# A nanobody against a galectin, substitution by substitution

The target was a galectin from a laurasiatherian mammal, possibly a single domain of the protein, and the binder was a 118-residue nanobody. All structures and binding outcomes here were predicted by computer, and none was measured in an assay.

Target sequence: MLSAWGRPTCVSRPRPWFPRTPDSPPLNLQNVPHKMSLPEGIRVGTVMRIRGVVPEKAGRFYVNLLCGEGPGGEAALHFNPRLDESTVVFNSLEQGTWGREERGSGIPFQHGQPFDVLLIATEEGFKAVVGDSEYHHFRYRIPPARVRLLEVGGDLQLQSVKIF

Starting design: EVQLVESGGGLVQPGGSLRLSCTASGMDLNRAIIGWYRQAPGNQRELAATILGDRFTNYADSVKGRFTISRDKNTVYLQMNSLKPEDTAVYYCHLKDLNADDPDEGYWGQGTQVTVSS

This is the structural model for those sequences.
């Protein structure tokens, strides 16, 4: 039908299926990292919100703030919850070499439970807030303005990533 | 639906103080980034201070130690101490909702003038 010669009136598109509930399907269930471009980098006051569910048998997952893709790239932040070690590891990657690990106190993630993480770019560093509690402050080693990519991977069911 | 009402601007001598208020309606501020931007004549609008929820604050270097942002329920305050002529600007309240579908969407107040002059 189309017909019709010049009657585009009812070529209706299929309506997108939208459950209007707050629960969204996971963004990545196939262990392929989810990537989000940050073409203008990260400024003071930027808030990165990552929500998801920790699988029942999760070992660890990560959020990387990368200055570019490819080997030899740098990471301004490697944020790495390790349920298998009951801590969260924070680090940088500088010219192919990991910097000094920083570890927070305890593990604010539980197997099988949802989480809501804020990574907040402050004047001095990234503040990690899990739920409603500040967990750790990671002072800058690489200027946040150099970040070009946010990457999330590992053992998680990712639900959303939003940059504010 | 979201409305921001600013107040507290005015004329003050160098070294003086002012307290700006921004009352938000139509939204719960617990999951919002709200703050103050300022624009001097001929300049770009720049960040002065923000608060996320009721406790995670952020300040521009130019105001750190002199300005304090805080929140009481649906009103955000900017206490401005040790004011300098360089602080002369229109101050705008700005709000972003962390739960919004479009994280680039935000709301601006109409602005309040702060003038620091002898």

Residues are numbered sequentially along each chain, not by an antibody scheme.

The starting design sat across several target strands and their neighboring loops. In CDR1, R31 formed salt bridges with target D116 and D132, despite lying near the like-charged target R49, and I33 rested against target V47 and F164. In CDR2, L52 and F56 covered target I120, F56 also reached target V129, R55 hydrogen-bonded to the backbone of target D132, and N58 met target V44.

In CDR3, N99 and the backbone of L98 hydrogen-bonded to target R49, the backbone of A100 bonded to target K162, and L98 and P103 leaned on target F164. In the framework, K64 paired with target E124, while D61 lay near the similarly acidic target E123.

Each variant was built from the running best, initially this design, and compared with it.

## Variant 1: I33Y and N99W

Binding with I33Y and N99W was predicted to worsen sharply. No reliable pose emerged to compare with the old contacts, I33 against target V47 and F164 and N99 bonded to target R49. Two bulky rings may have crowded the interface, but neither substitution could be blamed alone.

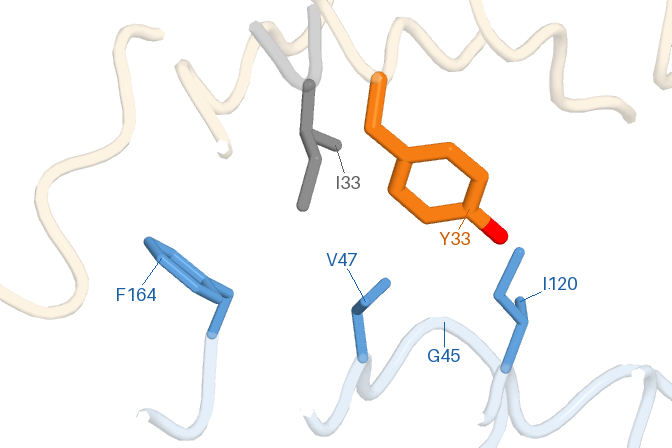
I33Y beside target G45, V47, I120 and F164, with the old side chain in gray, the new one in orange and target residues in blue. Dashes in these pictures mark polar contacts in a single prediction; only those that persist from model to model count as bonds in the text.

## Variant 2: I33F

With I33F, the predicted affinity of the binder for the target fell. The ring kept target V47 but exchanged F164 for G45 and I120, and the pose shifted. Binder T57 and K96 found new hydrogen bonds, while R55 lost its bond and F56 left target I120. Phenylalanine probably did not fit the space that isoleucine had filled.

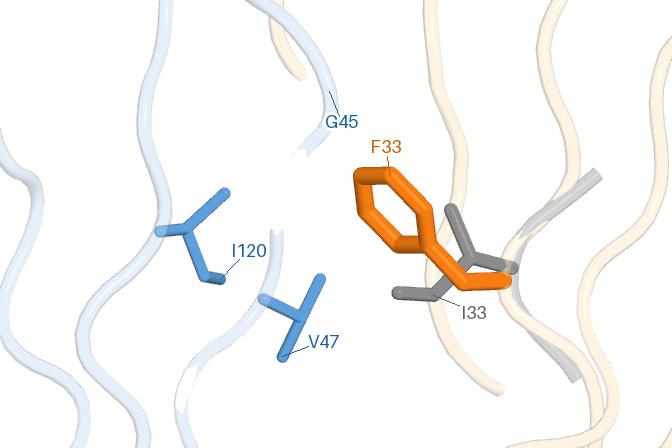
I33F with target G45, V47 and I120, the old binder overlaid on the new pose.

## Variant 3: F56Y

F56Y in CDR2 was an upgrade to predicted binding. Phenylalanine had lain against target I120 and V129; tyrosine kept I120, met K127 and hydrogen-bonded to E134. Its hydroxyl apparently suited a place where a hydrophobic patch borders charged residues.

Elsewhere, binder R31 and N58 gained bonds to the target backbone at G131 and V44, respectively, and L98 reached target L118, although R55 lost its backbone bond. This variant became the running best.

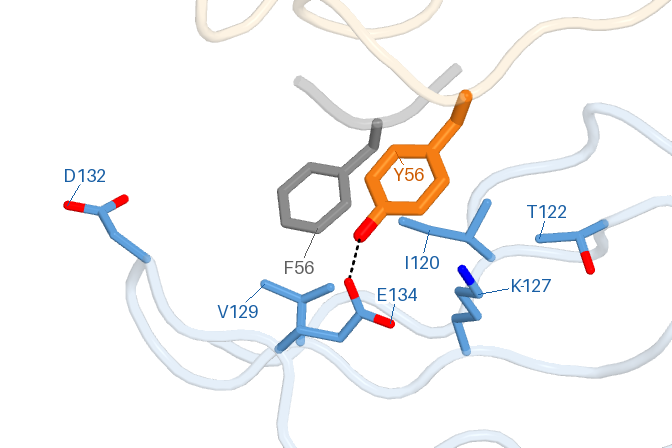
F56Y among target I120, K127, V129 and E134.

## Variant 4: P103Y

P103Y was flagged for a large predicted loss of affinity. Proline had nestled against target K162 and F164, whereas tyrosine only grazed target T21, outside the original site. Proline restricts the backbone, so it may have been shaping CDR3 as well as supplying a compact contact.

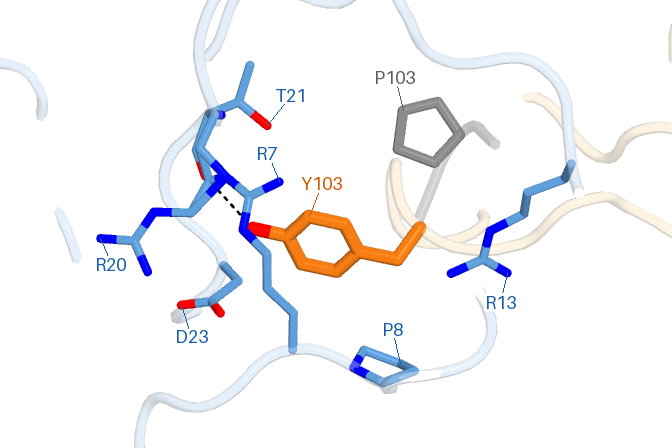
P103Y with target R7, P8, R13, R20, T21 and D23, the old binder overlaid on the new pose.

## Variant 5: A100Y

A100Y was a loss for predicted binding. The backbone hydrogen bond from A100 to target K162 gave way to faint contact with K162 and F164. The pose moved, and binder P103 also lost target K162. A small side chain probably let this stretch of backbone approach the target closely.

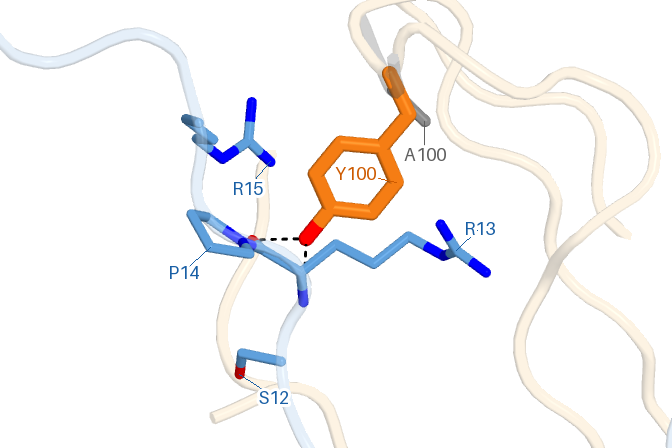
A100Y with target S12, R13, P14 and R15, the old binder overlaid on the new pose.

## Variant 6: I33R and Y56S

For I33R with Y56S, the predicted verdict was much weaker binding. The complex could not be modelled with confidence. Arginine put a charge where I33 had met the nonpolar target V47, and serine lacked both the ring that covered target I120 and K127 and the reach to E134. Either could have been costly.

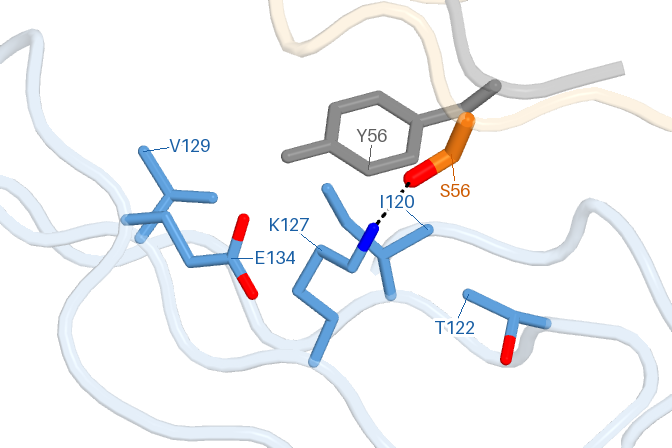
Y56S near target I120, K127, V129 and E134.

## Variant 7: L98M and N99S

Binding with L98M and N99S in CDR3 worsened in the prediction. Methionine preserved the backbone bond to target R49 and the contact with F164, but lost L118. The shorter serine merely brushed target R49, to which asparagine had hydrogen-bonded. That missing bond was a plausible cause, though the pair left it unproven.

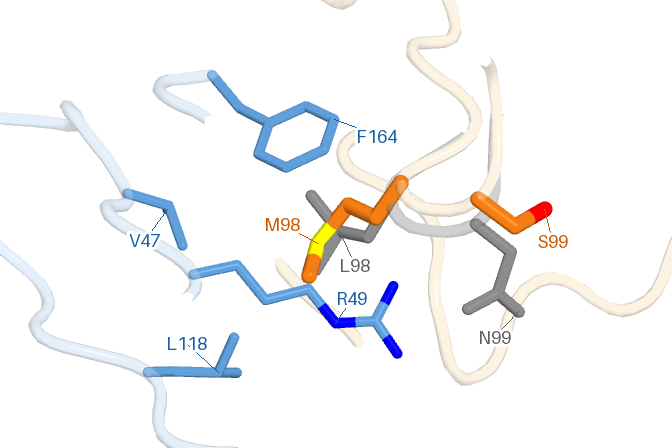
L98M and N99S with target V47, R49, L118 and F164.

## Variant 8: R31D and Y56F

With R31D and Y56F, computed affinity dropped. R31 had bridged to target D116 and D132 and bonded to the G131 backbone; aspartate made no lasting contact, as might be expected of an acid facing acids. F56 still touched target E134 but could not hydrogen-bond to it. The pose shifted, and binder L52, N58 and L98 each gave up an interaction.

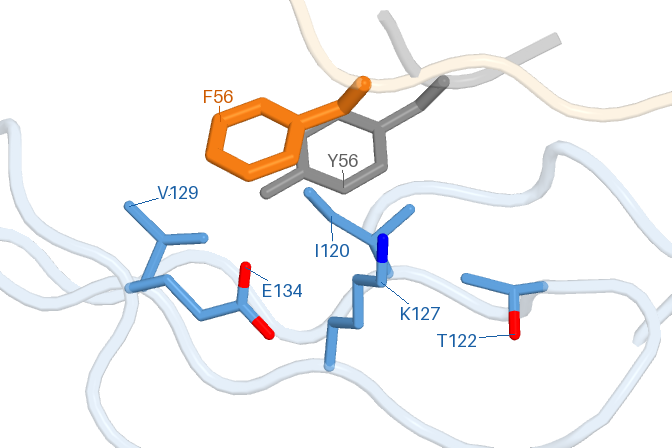
Y56F with target I120, K127, V129 and E134.

## Variant 9: Y56F and D101T

Y56F with D101T amounted to a major downgrade in predicted binding. Binder position 101 in CDR3 only skimmed target K162 before and after. F56 lay against target I120, K127 and V129 without the bond to E134, and the backbone bonds that R31 and N58 had gained in variant 3 vanished. This fitted a role for the hydroxyl, but removing a negative charge near target K162 may also have mattered.

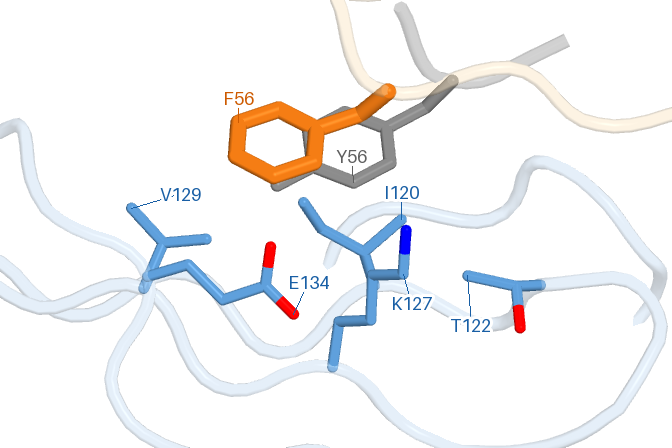
Y56F beside target I120, K127, V129 and E134.

## Variant 10: G53L and R55E

The CDR2 pair G53L and R55E was flagged for a predicted gain in affinity. Glycine had made no consistent contact, and leucine lightly touched target L118 and V129. R55 had only grazed target E134, and glutamate now placed a like charge near it. Binder L98 also lost target L118.

A little extra hydrophobic cover may have helped, but the contacts did not really explain the gain. Both substitutions entered the running best.

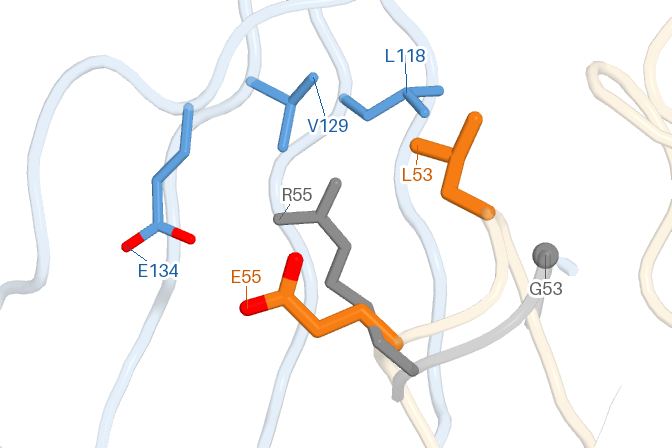
G53L and R55E with target L118, V129 and E134.

## Variant 11: D28S and L98M

D28S with L98M was a gain for predicted binding. Binder position 28 in CDR1 had no stable target contact in either form. M98 kept leucine's backbone bond to target R49 and its contact with F164, and now also lay against R49. Binder R31 settled against R49 too, and I33 regained target F164, while N58 lost target V44 and P103 lost target K162.

Flexible methionine may have fitted well along the arginine. Since L98M had also appeared in variant 7, its partner substitution or the altered CDR2 apparently mattered. Both substitutions were carried into the running best.

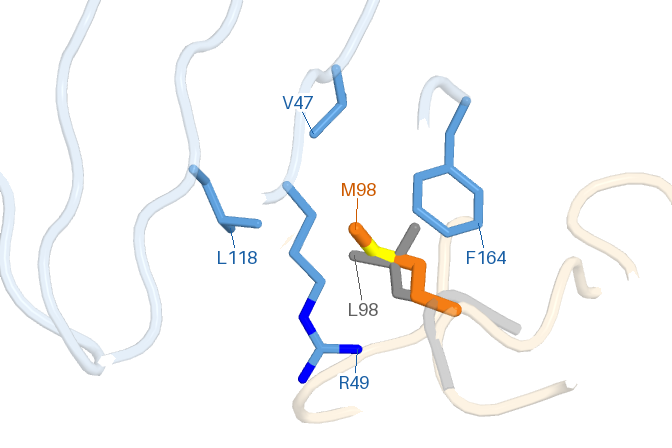
L98M with target V47, R49, L118 and F164.

## Variant 12: R31Q and Y56A

The computed verdict on R31Q with Y56A was far poorer binding. No dependable pose was found. Neutral glutamine could not reproduce the salt bridges to target D116 and D132, and alanine removed the ring spanning target I120, K127 and V129 along with the bond to E134. Their separate costs remained unknown.

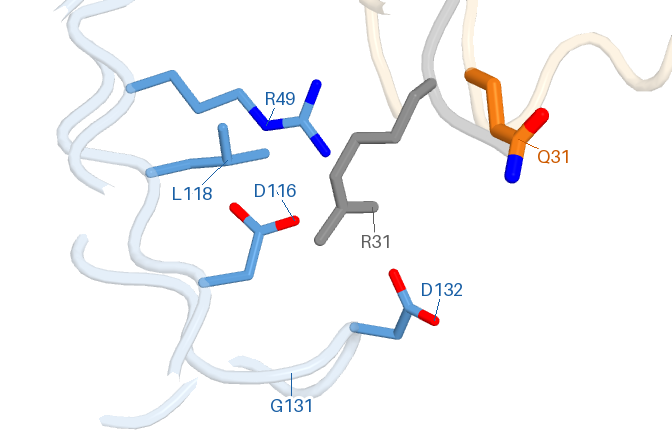
R31Q near target R49, D116, L118, G131 and D132.

## Variant 13: R31H and L53Q

Binding with R31H and L53Q was predicted to deteriorate greatly. Histidine, shorter and mostly uncharged, made only slight contact with target R49 and D132, losing the salt bridges and the G131 backbone bond. Q53 traded leucine's light hydrophobic contacts for a hydrogen bond to target D132, and N58 recovered target V44. These new interactions apparently could not replace the old ones.

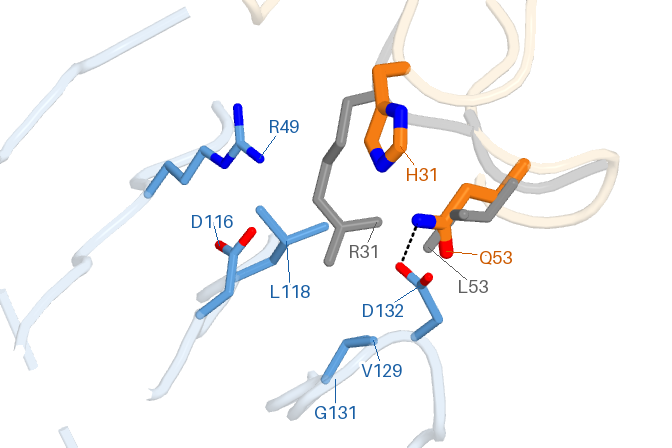
R31H and L53Q with target R49, D116, L118, V129, G131 and D132.

## Variant 14: L52I and Y56F

With L52I and Y56F, modelled affinity fell steeply. I52 kept leucine's contacts with target V47 and I120 and added G45. F56 retained the ring contacts but again lacked the bond to target E134, and binder R31 and M98 no longer lay against target R49. The missing hydroxyl, the altered branching at 52, or both could have been responsible.

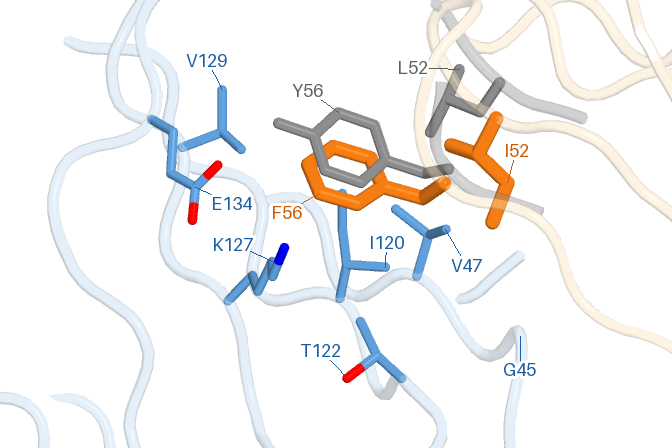
L52I and Y56F with target G45, V47, I120, K127, V129 and E134, the old binder overlaid on the new pose.

## Variant 15: I33V and L53T

Together, I33V and L53T were a severe downgrade to predicted binding. The binder could not be placed reliably. Valine offered less side chain to target V47 and F164, and threonine was shorter and more polar than the leucine near target L118 and V129. Reduced hydrophobic cover was a possible explanation, with neither substitution isolated.

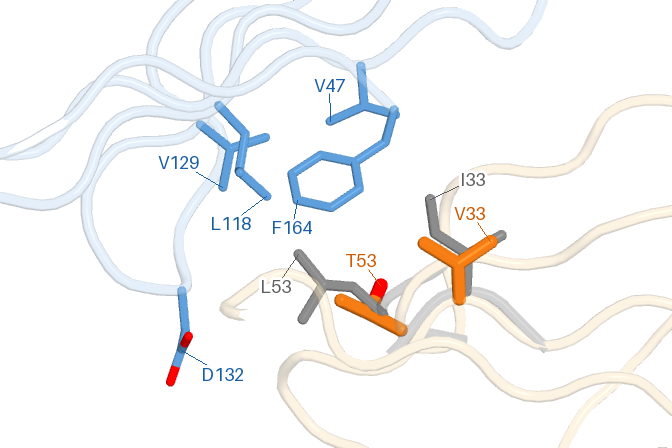
I33V and L53T with target V47, L118, V129, D132 and F164, the variant overlaid on the earlier design's pose.

## Variant 16: I33G and D97S

I33G with D97S drew a flag for a large predicted loss of affinity. Glycine gave up the contacts with target V47 and F164, while binder position 97 in CDR3 remained marginal to F164. M98 reached target V47 and R31 reached target L118, but neither still rested against R49. A gap at 33 was a likely cause, although D97 might have supported its own loop.

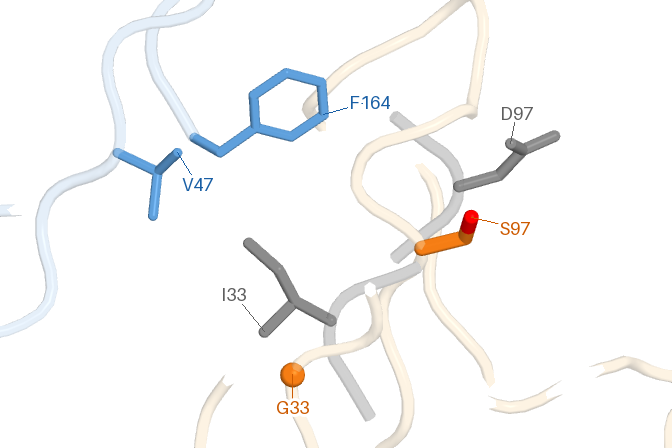
I33G and D97S with target V47 and F164.

## Variant 17: N58M and D101Y

N58M with D101Y was a heavy loss for predicted binding. Methionine kept asparagine's contact with target G45 and added V44, while tyrosine, like aspartate, hardly met target K162. Binder R31 and M98 again lost their close fit against target R49. The contacts at the substituted positions did not account for so large a drop.

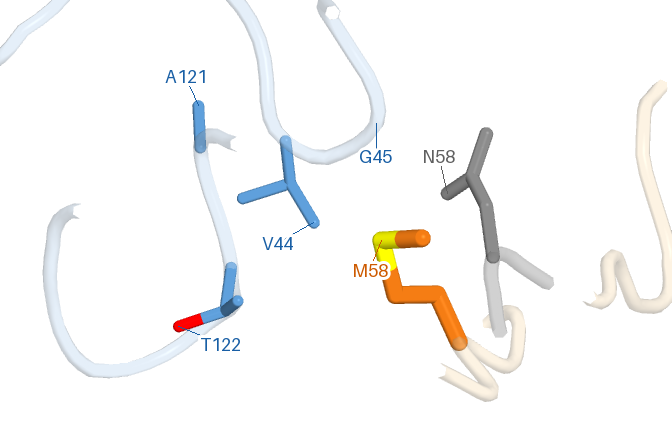
N58M with target V44, G45, A121 and T122.

## Variant 18: L52M

The predicted verdict on L52M was that binding worsened greatly. Methionine touched target V47 and I120 just as leucine had, and binder N58 even regained its bond to the target V44 backbone. However, R31 and M98 no longer nestled against target R49. Leucine's exact shape may have seated the binder in a way that a list of its neighbors could not reveal.

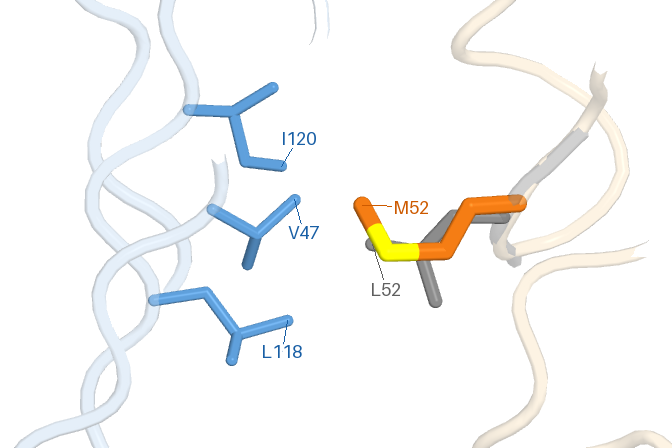
L52M with target V47, L118 and I120.

## The overall best

Variant 11 was the best design, with a confidently modelled interface and far better predicted binding than the start. It carried D28S, G53L, R55E, F56Y and L98M, of which only F56Y had been tested alone.

Final design: EVQLVESGGGLVQPGGSLRLSCTASGMSLNRAIIGWYRQAPGNQRELAATILLDEYTNYADSVKGRFTISRDKNTVYLQMNSLKPEDTAVYYCHLKDMNADDPDEGYWGQGTQVTVSS

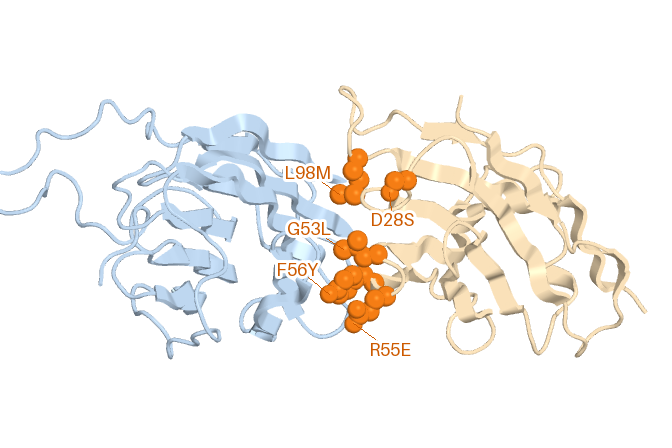
The whole final complex, with the target in pale blue, the binder in pale orange and side chains that differ from the start as orange spheres.

## What this target wants from a binder

The predictions favored precisely sized hydrophobic side chains over target V47, I120 and F164: isoleucine at binder position 33, leucine at 52 and proline at 103. Each fared worse when replaced alone, even by another hydrophobic residue.

Around that patch, they favored tyrosine at binder position 56, covering target I120, K127 and V129 and bonding to E134, and arginine at 31, whose length and charge suited target D116 and D132. Every replacement of R31 lost, though always alongside another substitution.

In CDR3, they favored a small residue at 100, with its backbone bonded to target K162, and, less certainly, M98 and N99 against target R49. Binder S28, L53 and E55 belonged to successful pairs, so their individual value remained open.

The predictions argued against adding aromatic bulk at binder positions 33, 100 and 103, and against removing the hydroxyl at 56. Variants that shrank I33, replaced D101 or loosened the fit of R31 and M98 against target R49 also fared poorly, and new contacts elsewhere did not make up for it.